Researcher: A helix glutamine within reach of all three binder loops marks this site on the PH domain of Drosophila Daughter of sevenless. The binder is a nanobody, numbered sequentially rather than by an antibody scheme.

The target is: RTFYEGWLIKSPPTKRIWRARWRRRYFTLKQGEIPEQFCLEYYTDHNCRKLKGVIDLDQCEQVDCGLRLENRKQKFQYMFDIKTPKRTYYLAAETEADMRDWVNCICQVCH

The starting nanobody is: EVQLVESGGGLVQPGGSLRLSCAASGFKFHLYAMSWVRQAPGKGLEWVATISPFLGKTYYVDSVKGRFTISRDNAKKSLYLQMNSLRAEDTAVYYCARTILLVPGSIRGGYFDHRGQGTLVTVSS

Predicted starting complex, target first:
Amino acid sequence: RTFYEGWLIKSPPTKRIWRARWRRRYFTLKQGEIPEQFCLEYYTDHNCRKLKGVIDLDQCEQVDCGLRLENRKQKFQYMFDIKTPKRTYYLAAETEADMRDWVNCICQVCH
Amino acid sequence: EVQLVESGGGLVQPGGSLRLSCAASGFKFHLYAMSWVRQAPGKGLEWVATISPFLGKTYYVDSVKGRFTISRDNAKKSLYLQMNSLRAEDTAVYYCARTILLVPGSIRGGYFDHRGQGTLVTVSS
């Protein structure tokens, strides 16, 4: 079951996130294989036909918000990140309210 | 814009029961943990119970375990507290509260950013 969903701008899979193109992905917050496990799945579109990746929130170590990033081609005012052992995901919401809703949802399930 | 309105308080004898309700509006109710807190006359606020948004997990202060049941109805944007086996020490104003986590990296960090006006529960012979 999908508990929350929406569009976010996601950092590229490189450690030098500002050197590559950021991508718009449709994120879904879902229950994992075991009860009380949660994950974020992200897709190319809202029909959820092509899965591009999965963030296992059981592996989430930290969620930070209030970051700002501006480069030559893009501005991100409503950013948060999800830190896992394998990767830090930087995500940008369209509005401050959307950012708060996402951060709250993720923080509620990361333990 | 966030509004929380409690109801269902009243006078009840020890051993009796009451059901409190809270009507929520102005936010995406289904995404937030919700809590009941209470304030006895001349005392500070005491956390009573919390219910999680997605899996409906419930948590209670020890003094009410087995007597109180927190529940929610996301379709009606409503929070409830069933209080059974009431005692004189349960006398308090009961508040419905939205629980929010804004501090990144704190799994246990949380606070009540909005609460209603409260509803008075008096347990007396």
């Amino acid at each position: 079951r999908t508990f929350y969903e929406g569009w976010l701008i996601k950092s590229p899979p490189t450690k030098r996130i500002w050197r590559a193109r950021w991508r718009r992905r449709y994120f879904t917050l879902k229950q994992g294989e075991i009860p009380e496990q949660f994950c974020l799945e992200y897709y190319t579109d809202h029909n959820c036909r092509k899965l591009k990746g999965v963030i296992d929130l059981d592996q989430c170590e930290q969620v930070d918000c209030g970051l700002r990033l501006e480069n030559r081609k893009q501005k991100f005012q409503y950013m948060f990140d999800i830190k896992t052992p394998k990767r830090t995901y930087y995500l940008a919401a369209e509005t401050e309210a959307d950012m708060r809703d996402w951060v709250n949802c993720i923080c509620q399930v990361c333990h | 814009e966030v509004q929380l309105v409690e109801s269902g308080g009243g006078l009840v004898q020890p051993g009796g029961s009451l059901r409190l309700s809270c009507a929520a509006s102005g936010f995406k109710f289904h995404l937030y943990a919700m809590s009941w807190v209470r304030q006895a006359p001349g005392k500070g606020l005491e956390w009573v119970a919390t219910i999680s948004p997605f899996l409906g997990k419930t948590y209670y202060v020890d003094s009410v375990k087995g007597r109180f049941t927190i529940s929610r109805d996301n379709a009606k944007k409503s929070l409830y507290l069933q209080m059974n086996s009431l005692r004189a020490e349960d006398t308090a104003v009961y508040y419905c509260a939205r629980t929010i986590l804004l501090v990144p990296g704190s799994i246990r960090g949380g606070y009540f950013d909005h609460r209603g006006q409260g509803t008075l529960v008096t347990v007396s012979s």

Modeller: That glutamine is target Q108. Every structure here, and the effect of every replacement, is inferred from computed predictions rather than measured.

Researcher: The first mutant changes the binder's A to G at position 33, F to V at 54 and L to W at 55. In CDR1, A33 grazes target Q108. In CDR2, F54 lies against target F3, L29, F38, C105 and V109, and L55 against target E36 and F38. Is it predicted to hold on as well as before?

Modeller: No, far less well, with no reliable placement on the target. Shrinking F54 may leave a hydrophobic patch uncovered, but any of the three replacements could be responsible.

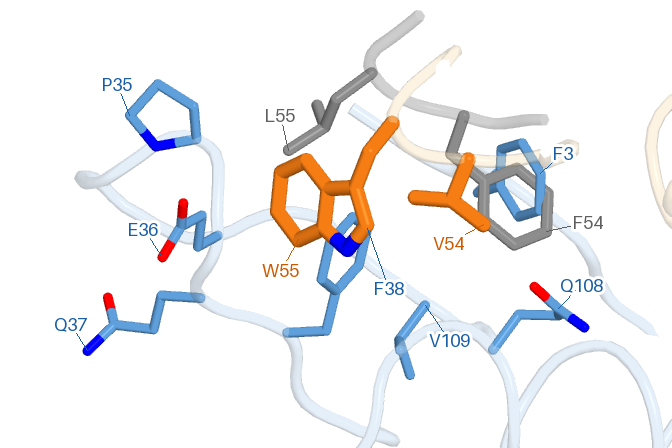
F to V at 54 and L to W at 55, with old side chains gray, new ones orange, and target residues including F3, E36 and F38 blue. Only one of the repeated predictions is pictured each time, with dashes for its possible hydrogen bonds; the text follows the consensus of the predictions, so the two can differ.

Researcher: Binder P53 and, in CDR3, L101 both rest against target Q108. Does P to Y at position 53 with L to Y at 101 weaken or strengthen binding?

Modeller: It greatly weakens predicted binding, and no convincing complex forms. Two large rings may crowd the glutamine. The starting design stays.

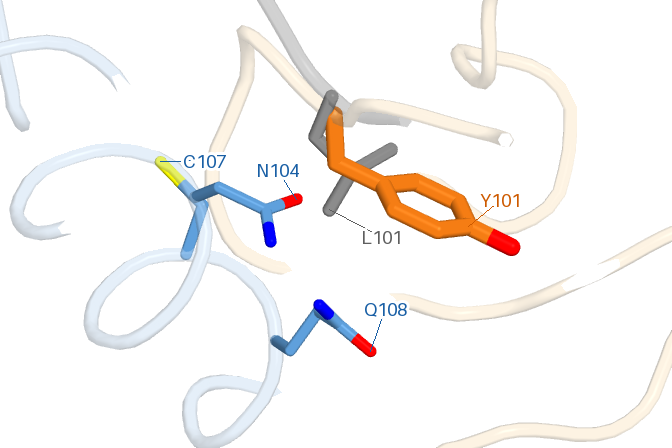
L to Y at 101, beside target N104, C107 and Q108.

Researcher: Take P to N at position 53 alone, replacing that same proline against target Q108. Does this mutant bind more tightly than the starting design?

Modeller: No, it is modelled to bind about as tightly, and is not kept. N53 still meets target Q108 and adds a backbone hydrogen bond to it. CDR1 gains contacts while CDR2 loses packing against target E36 and F38, so the effects may cancel.

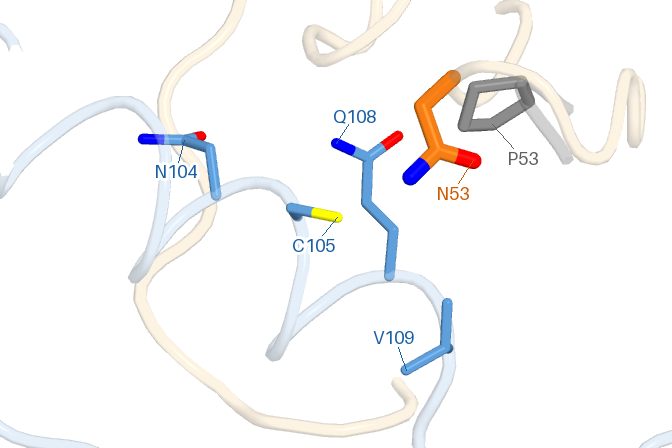
P to N at 53, near target N104, C105, Q108 and V109.

Researcher: What about A to Q at position 33 with L to V at 101? The alanine only brushes target Q108, while the leucine presses against it. Does the mutant hold on as well?

Modeller: Yes, and it is predicted to do better, becoming the best design so far. Q33 remains a glancing contact, but V101 fits against target C107 and Q108 and makes a backbone hydrogen bond to target N104. Binder L31 gains one to target Q108, and binder P104 reaches target Q62. The shorter valine may let the loop settle closer, though neither replacement is tested alone.

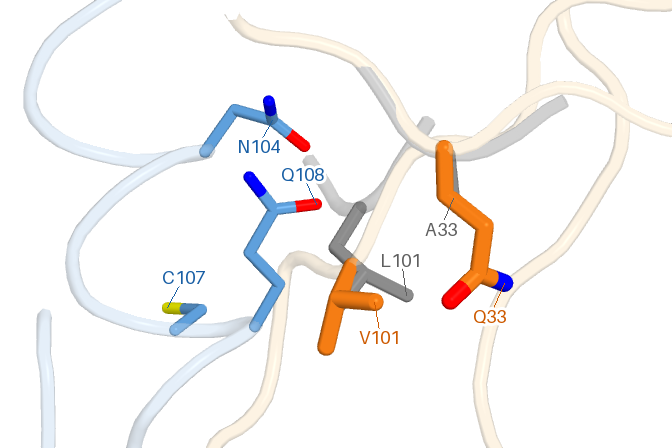
L to V at 101 and A to Q at 33, with target N104, C107 and Q108.

Researcher: On that design, binder K57 lies against target E36 and forms a salt bridge with it. Does K to Y at position 57 weaken or strengthen binding?

Modeller: Neither; predicted binding is about steady, and lysine stays. Tyrosine loses the salt bridge but still leans on target E36, so its broad ring may make up for the missing charge.

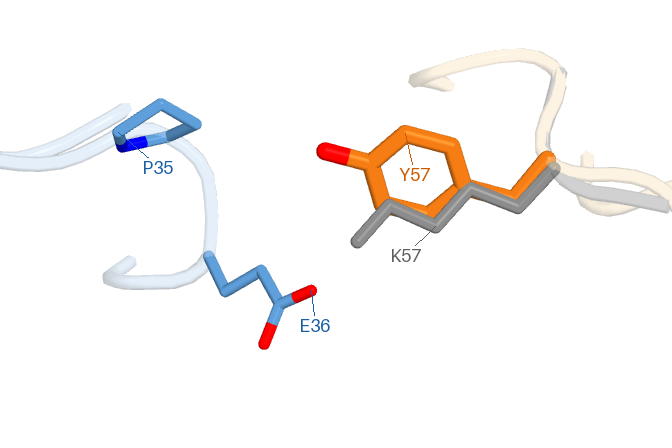
K to Y at 57, beside target P35 and E36.

Researcher: Now K to Y at position 57 comes with I to E at 100 and V to R at 103. The lysine pairs with target E36, while in CDR3 the isoleucine skims target N104 and the valine target C107. Is binding tighter than in the best design so far?

Modeller: Yes, it is computed to be tighter, and all three carry forward. Binder E100 forms a salt bridge with target R100, Y57 both touches and hydrogen-bonds to target E36, and R103 hardly meets target C107. Since the tyrosine alone changes little, the new charge pair is a plausible cause, though it is not isolated.

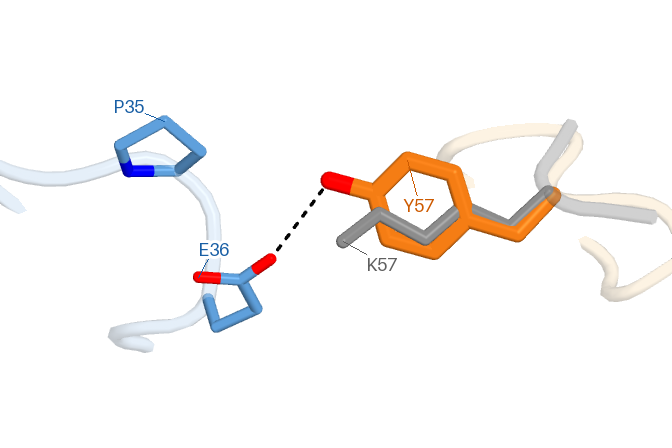
K to Y at 57, with target P35 and E36.

Researcher: Next are F to L at position 54, Y to W at 57 and E to D at 100. The old residues meet the target's hydrophobic patch, E36 and R100, respectively. Does this mutant keep its hold?

Modeller: No, its predicted hold is far poorer, and its position is uncertain. Each replacement stays within a chemical family but alters shape or reach, which may matter at one or more of these sites.

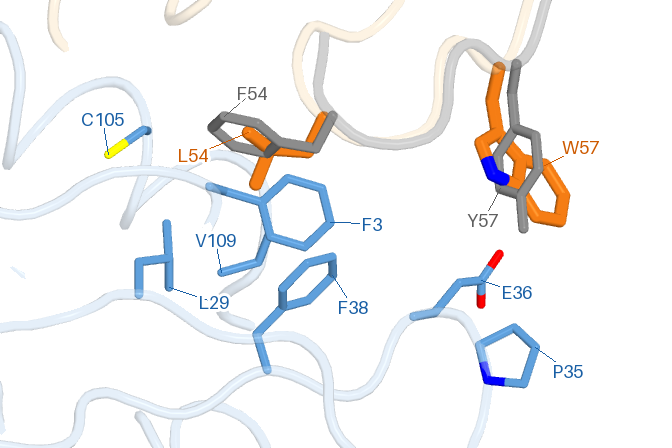
F to L at 54 and Y to W at 57, near target F3, L29, E36 and F38.

Researcher: Binder L31 sits against target Y4, D101 and C105, with backbone hydrogen bonds to target N104 and Q108. P53 also meets that glutamine. Does L to M at position 31 with P to Y at 53 weaken or strengthen binding?

Modeller: It weakens modelled binding sharply, leaving no dependable arrangement. Both mutants with tyrosine at 53 fare this way, suggesting too little room there, although each carries another replacement.

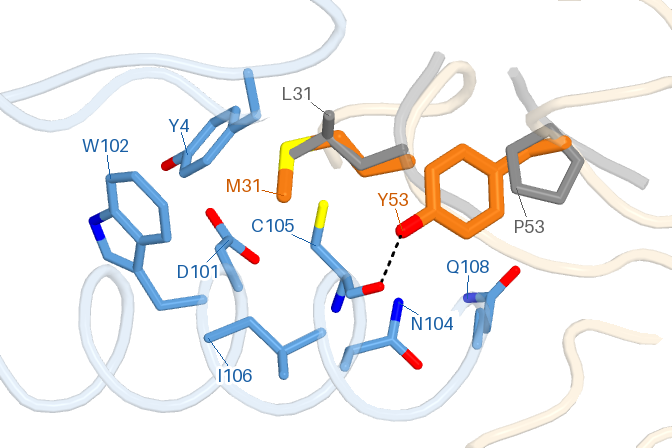
L to M at 31 and P to Y at 53, near target Y4, D101, C105 and Q108.

Researcher: Consider F to Y at position 54 with L to I at both 55 and 102. F54 covers the hydrophobic patch, L55 touches target F38, and L102 skirts target V63, R100, V103 and C107. Does this bind more tightly than the best design so far?

Modeller: No, far less tightly in the prediction, with no trustworthy contacts to inspect. Burying a hydroxyl among nonpolar side chains could be costly, but the isoleucines may also contribute.

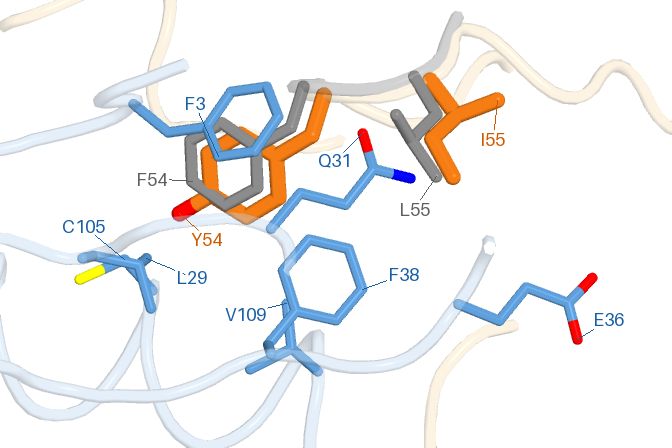
F to Y at 54 and L to I at 55, near target F3, L29, E36 and F38.

Researcher: With P to V at position 53 and L to N at 102, we replace the proline against target Q108 and that lightly touching leucine. Does the mutant hold on as well as before?

Modeller: No, it is expected to hold on far less well. V53 still meets target Q108, N102 grazes target V63 and C107, and binder L31 loses its packing against target C105. These modest differences don't explain so large a drop.

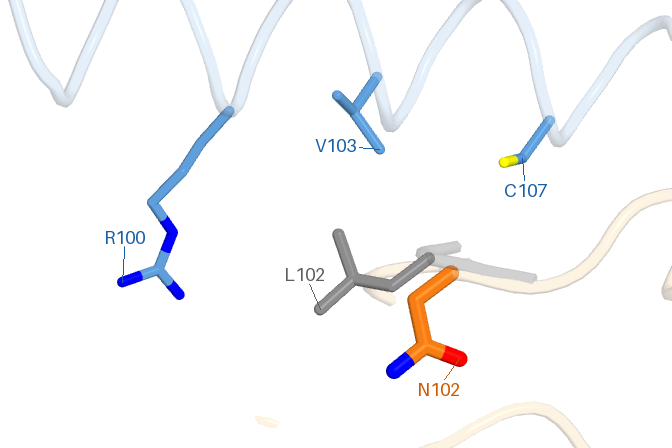
L to N at 102, near target R100, V103 and C107.

Researcher: In the best design so far, binder Q33 makes a backbone hydrogen bond to target Q108. Does Q to I at position 33 weaken or strengthen binding?

Modeller: It strengthens predicted binding and is carried forward. I33 nestles against target Q108 in place of that bond. Glutamine has a nonpolar stretch below its amide, and a compact hydrophobic neighbour probably suits it.

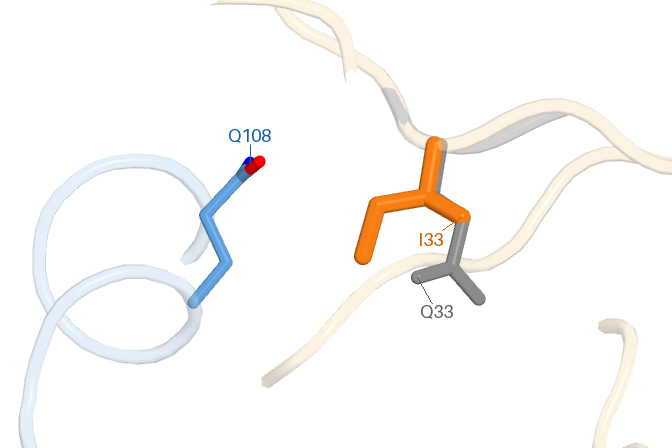
Q to I at 33, beside target Q108.

Researcher: Then come P to S at position 53 and P to E at 104. P53 adjoins target Q108, and P104 lies across target Q62, V63, C107 and C110. Does this bind more tightly than the I33 design?

Modeller: No, computed binding is much weaker, with no well-defined placement. Losing both prolines may loosen the loops, and glutamate may suit that largely nonpolar surface poorly. The effects can't be separated.

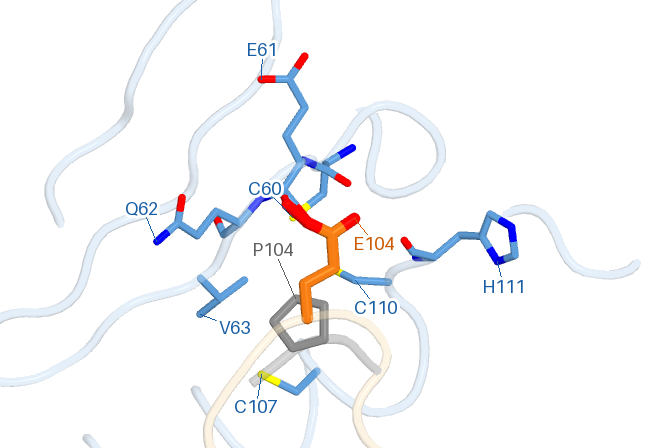
P to E at 104, near target Q62, V63, C107 and C110.

Researcher: How about V to W at position 101 with P to L at 104? The proline covers that same surface, while V101 meets target C107 and Q108 and makes a backbone hydrogen bond to target N104. Is the hold as good as before?

Modeller: No, the modelled hold is far worse. W101 keeps the valine's partners, but the nanobody shifts and L104 merely brushes target C65. Binder E100 and L102 gain contacts, while L31 loses its hydrogen bond to target N104. Added bulk, the lost proline or both may displace the loop.

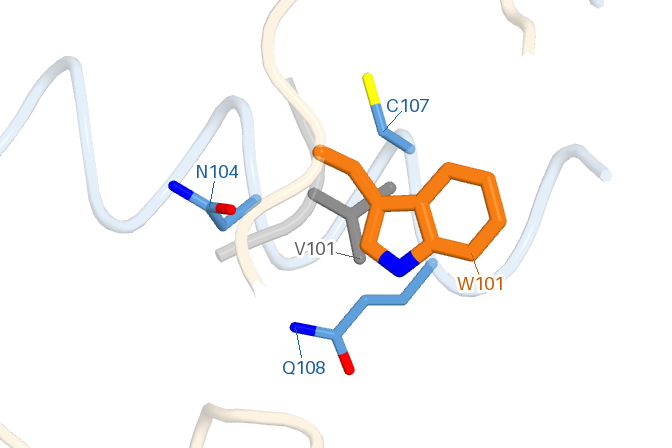
V to W at 101, beside target N104, C107 and Q108.

Researcher: Another mutant has P to N at position 53, E to I at 100 and I to L at 107. P53 touches target Q108, E100 pairs with target R100, and I107 has no consistent partner. Does it weaken or strengthen binding?

Modeller: It weakens predicted binding greatly. N53 hydrogen-bonds to target Q108, L107 rests against that glutamine, and I100 meets target N104. However, the salt bridge disappears and binder P104 loses its packing against target C107. Asparagine at 53 is about neutral in the starting design, so I suspect the lost charge pair, without excluding the other replacements.

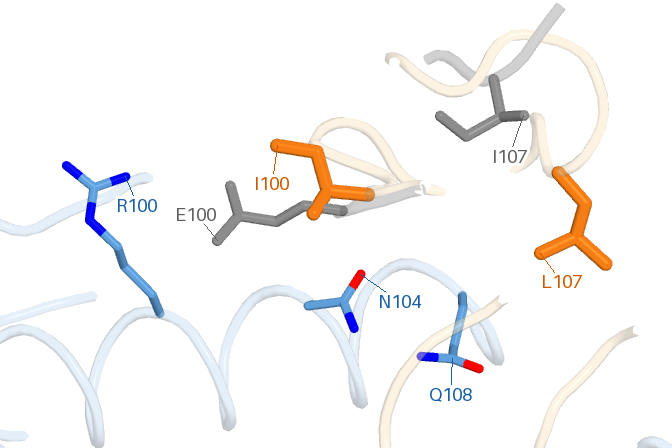
E to I at 100 and I to L at 107, with target R100, N104 and Q108.

Researcher: Take F to I at position 54 alone. The ring spans target F3, L29, F38, C105, Q108 and V109. Does the mutant bind more tightly than the best design so far?

Modeller: No, it is predicted to bind less tightly. Isoleucine keeps the other partners but misses target L29 and C105. Elsewhere, binder Y57 loses packing against target E36, and L102 gains it against target V103. Hydrophobicity alone seems insufficient without the ring's reach.

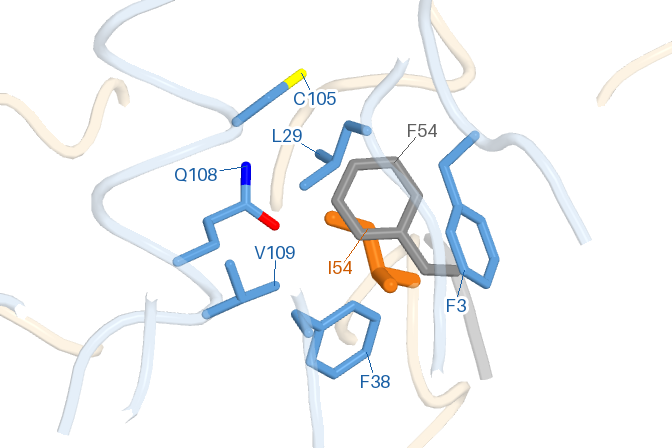
F to I at 54, among target F3, L29, F38, C105 and V109.

Researcher: And V to Y at position 101, where valine meets target C107 and Q108 and bonds through its backbone to target N104? Does that hold on as well?

Modeller: No, its expected hold is weaker. Tyrosine keeps the same contacts, so they don't explain the loss. A preference for a small side chain would fit the results with leucine, tryptophan and tyrosine here.

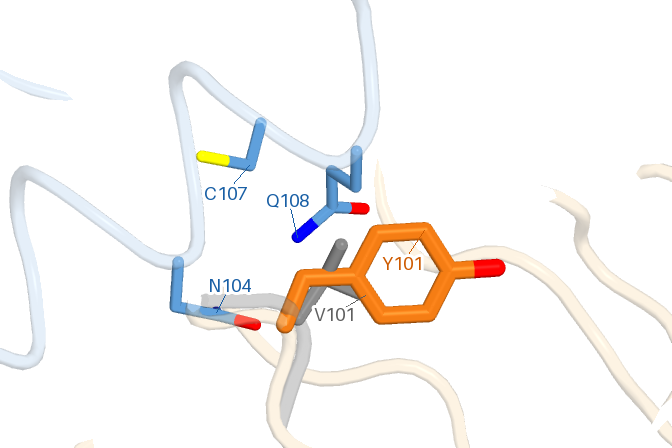
V to Y at 101, beside target N104, C107 and Q108.

Researcher: Now take F to Y at position 54, Y to D at 57 and L to V at 102. F54 fills the hydrophobic patch, Y57 touches and hydrogen-bonds to target E36, and L102 skims the surface around target V103. Does this weaken or strengthen binding?

Modeller: It weakens computed binding. Y54 touches target R1, F3 and F38 and hydrogen-bonds to the backbone of R1, but leaves the rest of the patch. D57 has no lasting partner, V102 remains peripheral, and binder L55 loses target F38. The hydroxyl may draw the ring away, and target E36 may repel the aspartate.

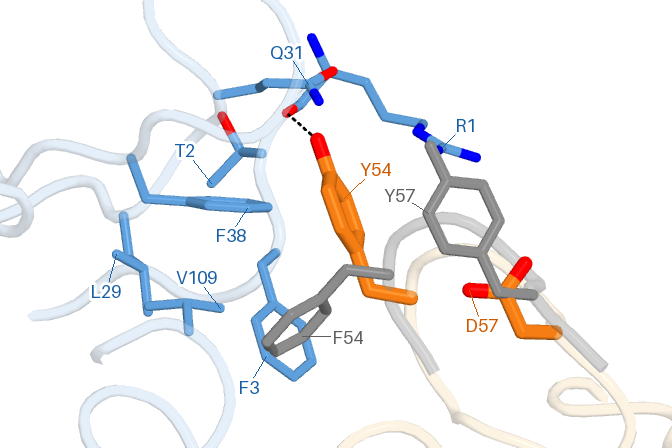
F to Y at 54 and Y to D at 57, near target R1, F3, L29 and F38.

Researcher: Which design is best overall?

Modeller: The one produced by Q to I at position 33. It differs from the start by I33, Y57, E100, V101 and R103, and is predicted to bind far better, with a confidently modelled interface.

Its sequence is: EVQLVESGGGLVQPGGSLRLSCAASGFKFHLYIMSWVRQAPGKGLEWVATISPFLGYTYYVDSVKGRFTISRDNAKKSLYLQMNSLRAEDTAVYYCARTEVLRPGSIRGGYFDHRGQGTLVTVSS

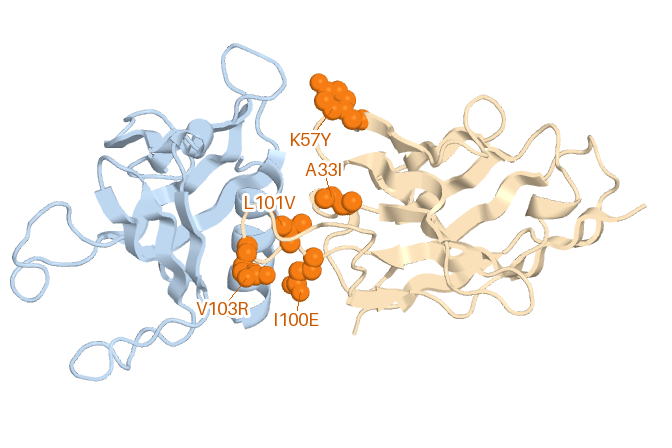
The whole final complex, with the target pale blue, the binder pale orange and side chains that differ from the start as orange spheres.

Researcher: What does this target want from a binder?

Modeller: The predictions favor phenylalanine at binder position 54, covering target F3, L29, F38, C105 and V109, with L55 alongside. Around target Q108 they favor compact nonpolar side chains, the binder's I33, P53 and V101, while P104 covers the surface by target V63 and C110. Binder L31 and V101 combine packing with backbone hydrogen bonds to the helix.

Polar partners complete the modelled interface. Binder E100 pairs with target R100, and either tyrosine or lysine at 57 suits target E36. Binder K28 forms salt bridges with target D98 and D101, and Y32 hydrogen-bonds to the latter, though neither position is varied.

The clearest things to avoid are isoleucine at 54 and tyrosine at 101, each of which lowers predicted binding alone. Less certainly, because the replacements come in combination, the predictions also argue against other substitutes for F54, a large ring at 53, and giving up the binder's E100 or P104.